A minibinder against bacterial ribosomal protein uL23

The binder covered a surface of the bacterial large ribosomal subunit protein uL23 formed by its N-terminal helix and the following strand, the end of a second helix, and the C-terminal tail. This surface mixed aromatic and aliphatic side chains with basic ones.

Target sequence: MHVFQVLKRPIITEKSTLLQEQNKYVFEILPRANKTQVREAVERAFDVNVTNVNIVMNAGENRRLRNGRWLRTSATKKAIVTVASGQTIQLFEGA

Starting binder, a helical protein of 92 residues: SLEEAQYRVYRGLEHLLRTGDARELRRLVERIIRAGDIEVVFAALFILVVAFRIHRREARERGDTSERSRRILRELAELIRRLQEKLEELQQ

Computed backbone of the complex, before any changes:
């Protein structure tokens, strides 16, 4: 598993946007990823110092449709990454 | 679905980095742009940007100045540019 496979997408919500004021950024990550892999991926991709990583798991849901079928959503794994004071992550700058 | 699109992007990216062949990834990006699903465009753009930045850093760290490495970066940059343009269109 390559370091670039760890981060799947940024999570952009009202809550996650408020977290950015505290130097915190939320990413959906690969289910097998651990804190060390997340730290390395963020630091290498964005040239920042990561001070903390919190892993959050959201379980998949089984939802019953009107036709009797079950709809299964995938479980997601998120990481809340805290960067050093005075640093920011600029997602699409300088590609 | 979004998850399926992300998987395909990772596969095409892995193939490009392993072989230098961007044809599969380019075809996929073209399909994503044509479909015009803002969520998928955004996710593909993010994946490619992260891969580009990490590959560039790793190449720099090992002193890799090969034409192959430079071509891979050029291919990724072009696909990133196309996705950025599409994302901007969808956000207007």
């Amino acid at each position: 598993m390559h370091v670039f496979q760890v981060l799947k997408r940024p999570i952009i919500t009202e809550k996650s946007t408020l977290l950015q004021e505290q130097n915190k950024y939320v990413f959906e990550i690969l289910p097998r990823a651990n804190k060390t892999q997340v730290r390395e991926a963020v630091e290498r991709a964005f040239d920042v110092n990561v001070t903390n990583v919190n892993i959050v798991m959201n379980a998949g849901e089984n939802r019953r449709l009107r036709n009797g079928r079950w709809l299964r959503t995938s479980a997601t794994k998120k990481a809340i990454v805290t960067v050093a004071s005075g640093q920011t992550i600029q997602l699409f700058e300088g590609a | 679905s979004l998850e399926e699109a992300q998987y395909r992007v990772y596969r095409g990216l892995e193939h490009l980095l392993r072989t230098g062949d961007a044809r599969e990834l380019r075809r996929l990006v073209e399909r994503i742009i044509r479909a015009g699903d803002i969520e998928v465009v955004f996710a593909a753009l993010f994946i490619l940007v992260v891969a580009f930045r990490i590959h560039r850093r790793e190449a720099r760290e090992r002193g890799d100045t090969s034409e192959r490495s430079r071509r891979i970066l050029r291919e990724l940059a072009e696909l990133i540019r196309r996705l950025q343009e599409k994302l901007e269109e969808l956000q207007q």

All structures were computed, and changes in binding were judged by a model rather than by experiment. Each candidate was made from the working design, the best so far, and compared with it. Swap positions refer to the binder.

1. The first swap was F to V at position 42, where the ring had rested on target P10 and F92. The candidate ranked about the same and was not kept. Valine still reached F92 but lost P10, suggesting that this contact was dispensable or offset by small gains elsewhere.

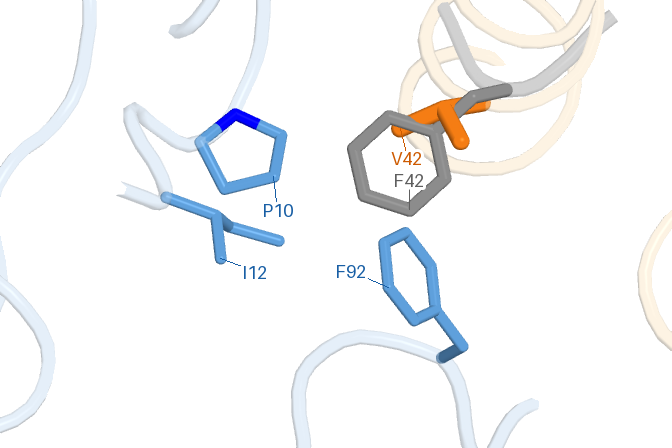
F to V at position 42 near target P10, I12 and F92, with the old side chain gray, the new one orange and target residues blue. These views use one predicted model apiece and draw its polar contacts as dashes; the text goes by what most predictions agree on, which may be fewer bonds.

2. Next came Y to L at position 10, R to A at 53 and I to T at 54. The tyrosine had touched target Q5 and L7, the arginine had hydrogen-bonded to the backbone of target A45 and E93, and the isoleucine had nestled among target V3, F4, R44 and A45. Predicted binding fell sharply, and the model could not place the binder reliably. Losing backbone bonds and nonpolar bulk together may have been responsible.

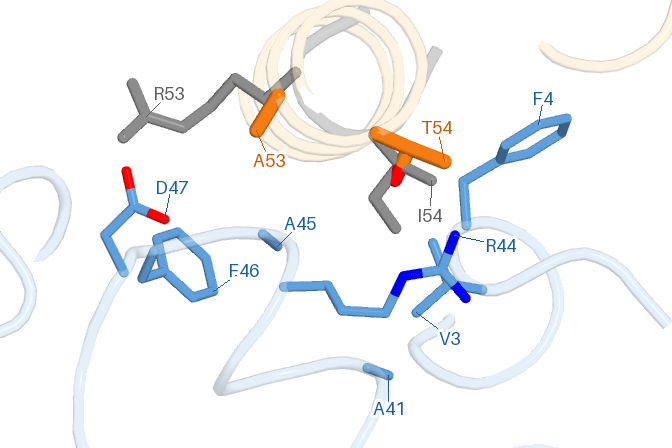
I to T at position 54 and R to A at 53, with target V3, F4, R44 and A45.

3. A single swap, L to A at position 2, shortened a side chain that lay against target R9. The candidate ranked lower. Alanine made no lasting contact, so leucine probably helped by covering the hydrocarbon portion of the arginine.

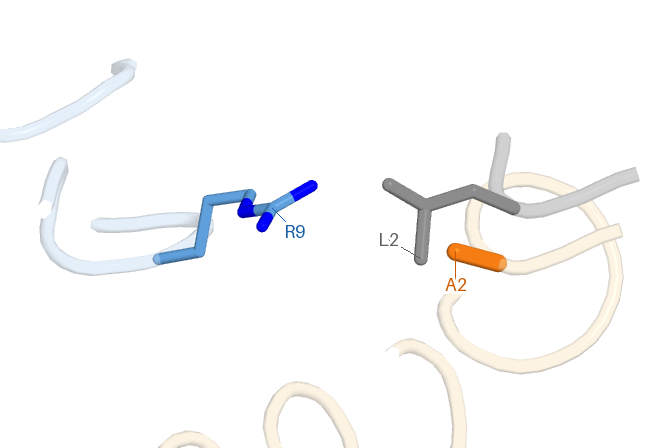
L to A at position 2, beside target R9.

4. This candidate combined L to N at position 2, L to E at 45 and F to M at 52, whose original residues met target R9, F92 and A95, respectively. It was predicted to bind worse. Asparagine and glutamate only grazed their partners, methionine lost its own, and binder F46 came away from target F92. Thinner nonpolar cover was a likely cause.

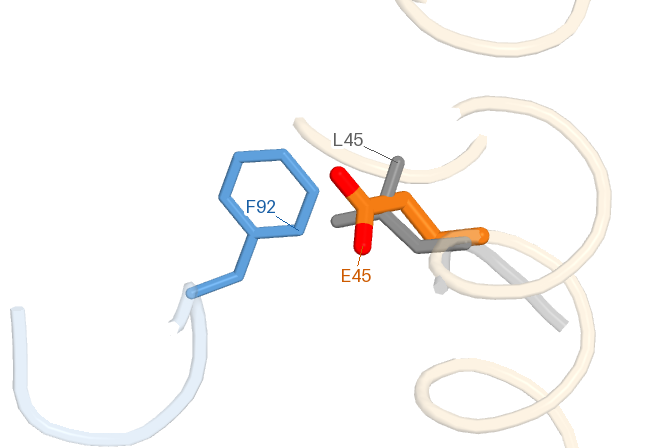
L to E at position 45, beside target F92.

5. The swap Y to D at position 10 replaced a ring that leaned on target Q5 and hydrogen-bonded to the backbone of target L7. The candidate ranked higher and became the working design. Aspartate kept Q5 without the backbone bond, while binder E14 settled against target H2. A small acid may have suited the vicinity of target K8, although no salt bridge appeared at this stage.

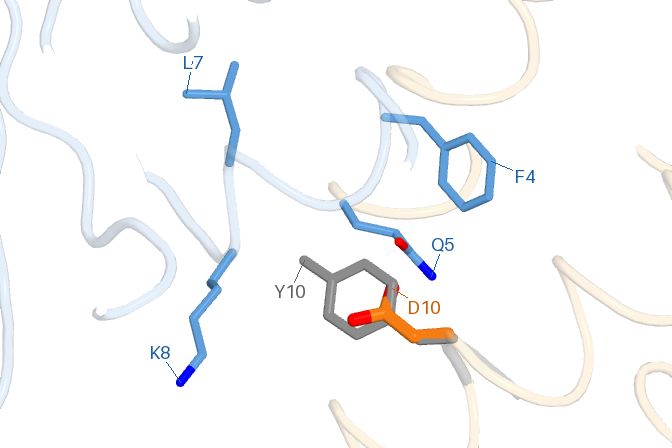
Y to D at position 10, with target F4, Q5, L7 and K8.

6. The swaps were L to V at position 45, F to V at 46 and I to L at 54. The leucine had touched target F92 and the isoleucine the patch around target F4, while the phenylalanine filled a pocket lined by target L7 to P10, F27, F46 and F92. The candidate ranked far lower, with no dependable binding geometry. An underfilled pocket was a plausible cause, though no swap was isolated.

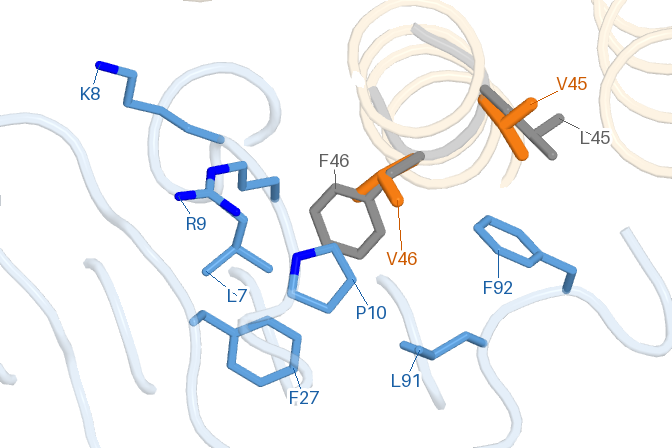
F to V at position 46 and L to V at 45, overlaid on the earlier design's pose near target L7, P10, F27 and F92.

7. Another candidate carried F to W at position 42, L to I at 45 and R to V at 53. The first two sites had bordered target F92, and the arginine had bonded to the target backbone. By the model, binding became much less likely, and the complex was uncertain. As in candidate 2, position 53 could no longer donate side-chain hydrogen bonds, which may explain part of the loss.

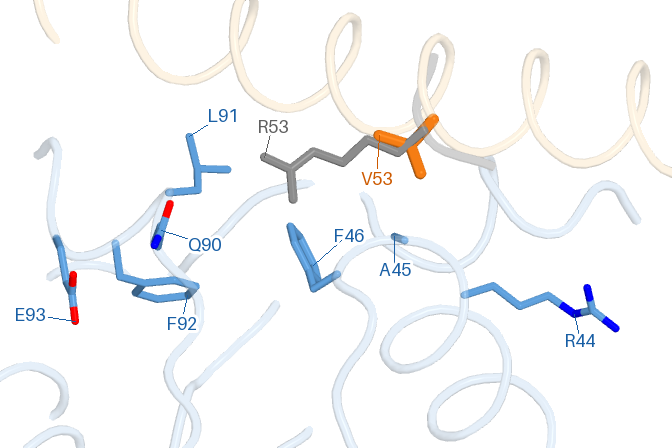
R to V at position 53, with target A45, F46 and E93.

8. Q to E at position 6 accompanied I to A at 80. The glutamine had rested on target K8, and the isoleucine had brushed target A95. The pair was predicted to diminish binding greatly, even though glutamate formed salt bridges with target K8 and R9. Alanine lost A95, and binder V49 left target F92. Disturbed packing near the tail may have outweighed the charge pairing.

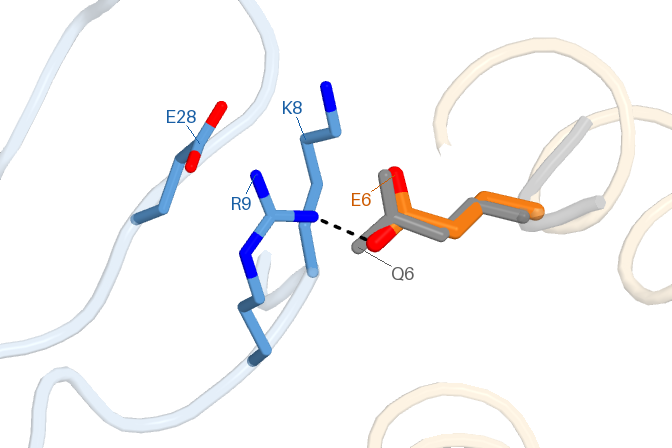
Q to E at position 6, with target K8, R9 and E28.

9. The first helix received E to D at position 3, E to R at 14 and L to R at 17. These sites had hydrogen-bonded to target S74, bonded to target H2 and covered target F4, respectively. The candidate ranked worse. Aspartate paired with target K8 but approached the like-charged target E28. R14 made only glancing contacts, while R17 reached H2 and F4. Added positive charge perhaps suited this aromatic patch poorly.

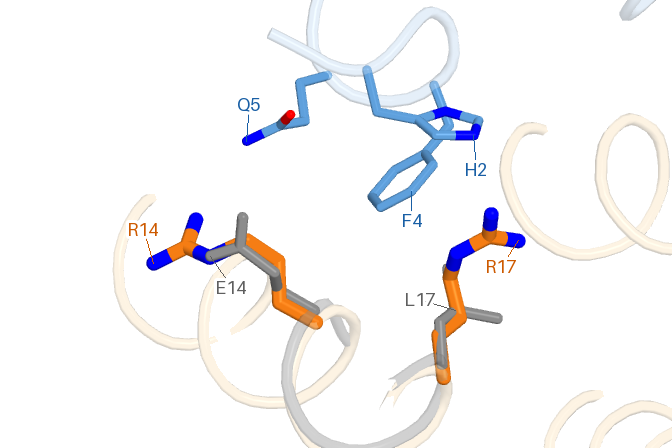
E to R at position 14 and L to R at 17, with target H2, F4 and Q5.

10. R to Y at position 57 came with I to H at 80 and Q to Y at 84. The arginine had contacted target R44 and paired with target D47, while the others skimmed target A95 and F92. Predicted binding was essentially unchanged, and the working design stayed. Y57 lay on R44 without the salt bridge, H80 lost contact and Y84 remained marginal, suggesting that the salt bridge was not essential.

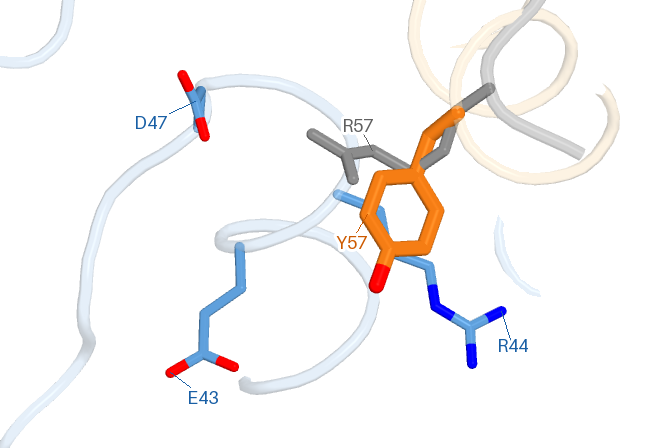
R to Y at position 57, with target E43, R44 and D47.

11. The next swaps were E to Q at position 14, L to Y at 17 and A to S at 51. The glutamate had engaged target H2, and the other two had flanked target F4. This candidate was less likely to bind, by the model. Tyrosine retained F4, but glutamine lost H2, serine scarcely reached the target, and binder L13 slipped off F4. The patch appeared less snugly enclosed.

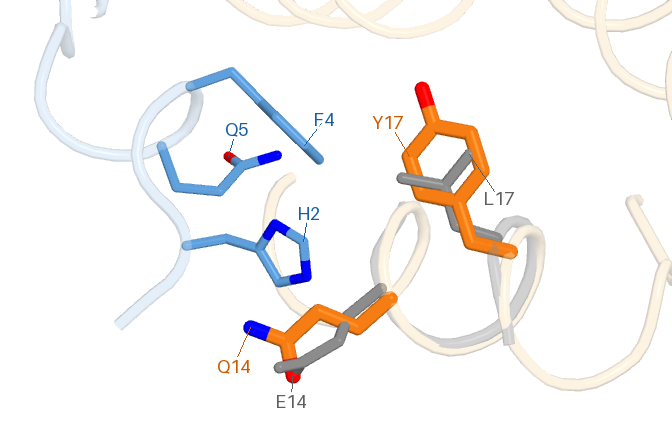
E to Q at position 14 and L to Y at 17, with target H2, F4 and Q5.

12. D to Y at position 10 was combined with R to A at 23 and A to V at 51. The aspartate had met target Q5, the arginine had no regular partner, and the alanine adjoined target F4. The candidate ranked much lower. Tyrosine recovered its backbone bond and valine touched F4, but binder L13 and E14 lost target F4 and H2. Added bulk may have pried the first helix away.

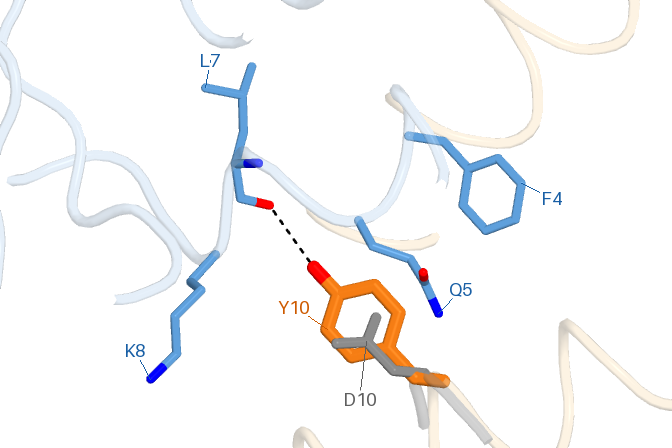
D to Y at position 10, with target F4, Q5, L7 and K8.

13. L to I at position 2, which by then only grazed target R9, was paired with F to W at 46, in the pocket beside target P10 and F27. The prediction was for far worse binding. Isoleucine lost contact. Tryptophan occupied the pocket and bonded to the backbone of target L7, but binder V49 lost target F92, so the larger ring may have displaced its neighbors.

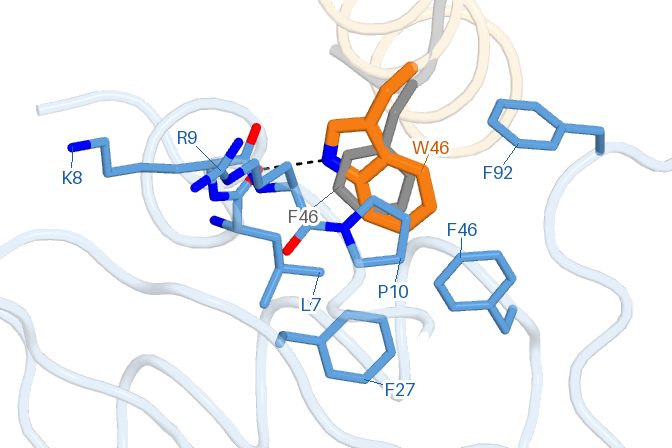
F to W at position 46, with target L7, P10, F27, F46 and F92.

14. Two alanines changed, A to S at position 43 and A to G at 51. The former had skimmed target K8 and R9, and the latter had touched target F4. Together the swaps were predicted to boost binding, and both entered the working design. Serine bonded to the K8 backbone and lay against R9, while glycine hardly met F4. Binder D10 gained a salt bridge to K8, binder I47 also reached K8, and binder E14 met F4, suggesting closer seating.

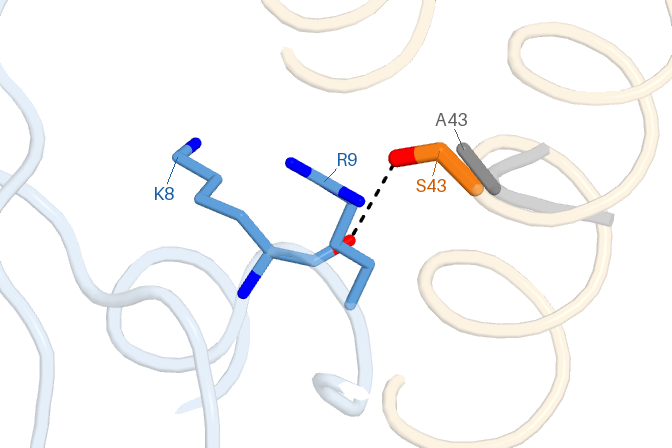
A to S at position 43, with target K8 and R9.

15. This candidate carried Y to A at position 7, L to F at 17 and R to V at 57. The tyrosine had no stable target contact, the leucine covered target F4, and the arginine paired with target D47 while lying close to target R44. It ranked better and became the working design. A7 stayed clear, F17 rested on F4, and V57 just brushed R44. Aromatic packing or relief of charge repulsion could have helped, although candidate 10 had also removed that arginine without a net gain.

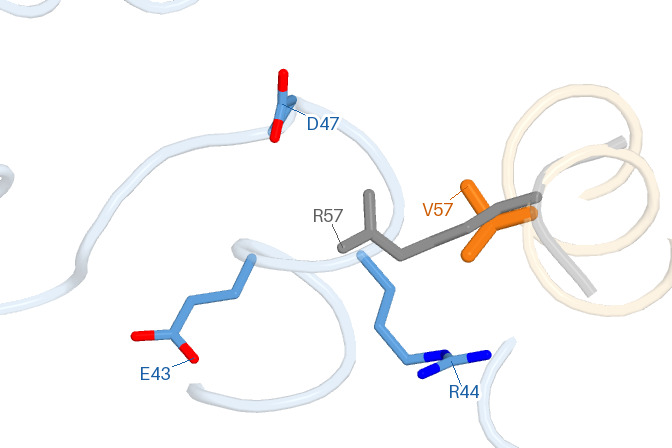
R to V at position 57, with target E43, R44 and D47.

16. R to E at position 8 and V to A at 29 altered sites without persistent target contacts, while F to Y at 52 altered a ring on target A95. The ranking hardly moved, and the swaps were not retained. Tyrosine kept A95, consistent with room for a hydroxyl, although binder F42 lost target I12.

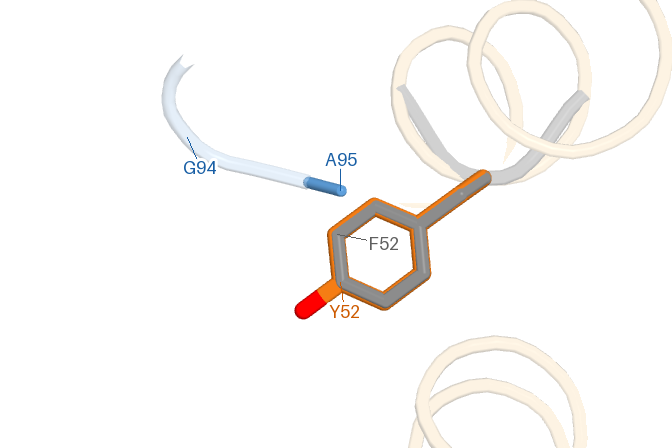
F to Y at position 52, with target G94 and A95.

17. The swaps were E to P at position 3, F to M at 42 and L to A at 45. The glutamate had bonded to target S74, the phenylalanine had touched target P10, I12 and F92, and the leucine had adjoined F92. The candidate ranked level with the working design and was set aside. Proline and alanine lost contact, methionine kept only F92, and binder F46 left F92. Binder R53 shifted its backbone bond from target E93 to G94. The contacts did not explain why these losses cost so little.

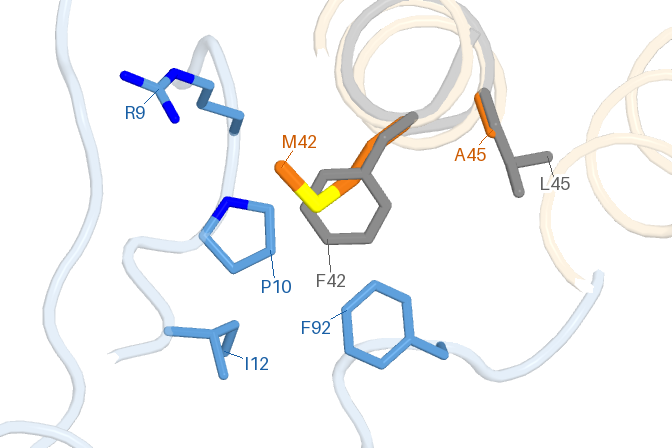
F to M at position 42 and L to A at 45, with target P10, I12 and F92.

Candidate 15 was the best overall, ranking far above the start with a confidently predicted interface. It carried A7, D10, F17, S43, G51 and V57.

Final binder: SLEEAQARVDRGLEHLFRTGDARELRRLVERIIRAGDIEVVFSALFILVVGFRIHRVEARERGDTSERSRRILRELAELIRRLQEKLEELQQ

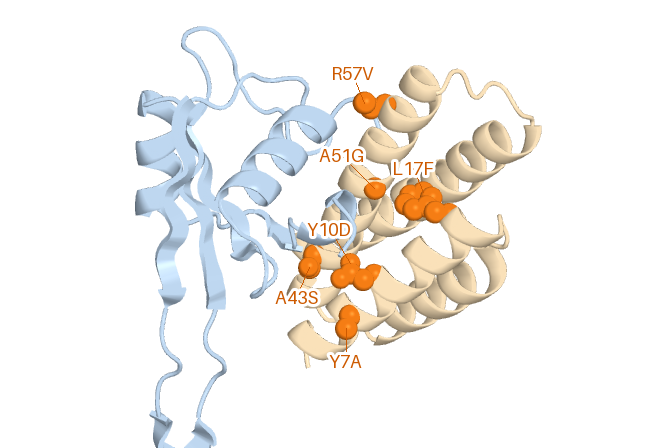
The final complex, with the target pale blue, the binder pale orange and side chains that differ from the start as orange spheres.

The predictions favored a core of binder F46 in the pocket beside target P10 and F27, binder I54 against target V3, F4 and A45, and binder R53 bonded to the target backbone. Every candidate that altered these fell sharply, though always with accompanying swaps. Around target F4, the preferred binder had L13, F17 and a minimal residue at 51, with E14 beside target H2. Along target K8 and R9, it had leucine at 2, a small acid at 10 and a small hydrogen-bonding side chain at 43. Binder positions 42 and 57 tolerated more variety.

The predictions argued against resizing the ring at binder position 46, stripping the hydrogen-bond donors from 53, adding bulk at 10 and 51, or placing arginines beside target F4. New salt bridges did not ensure a better ranking when nonpolar packing was lost.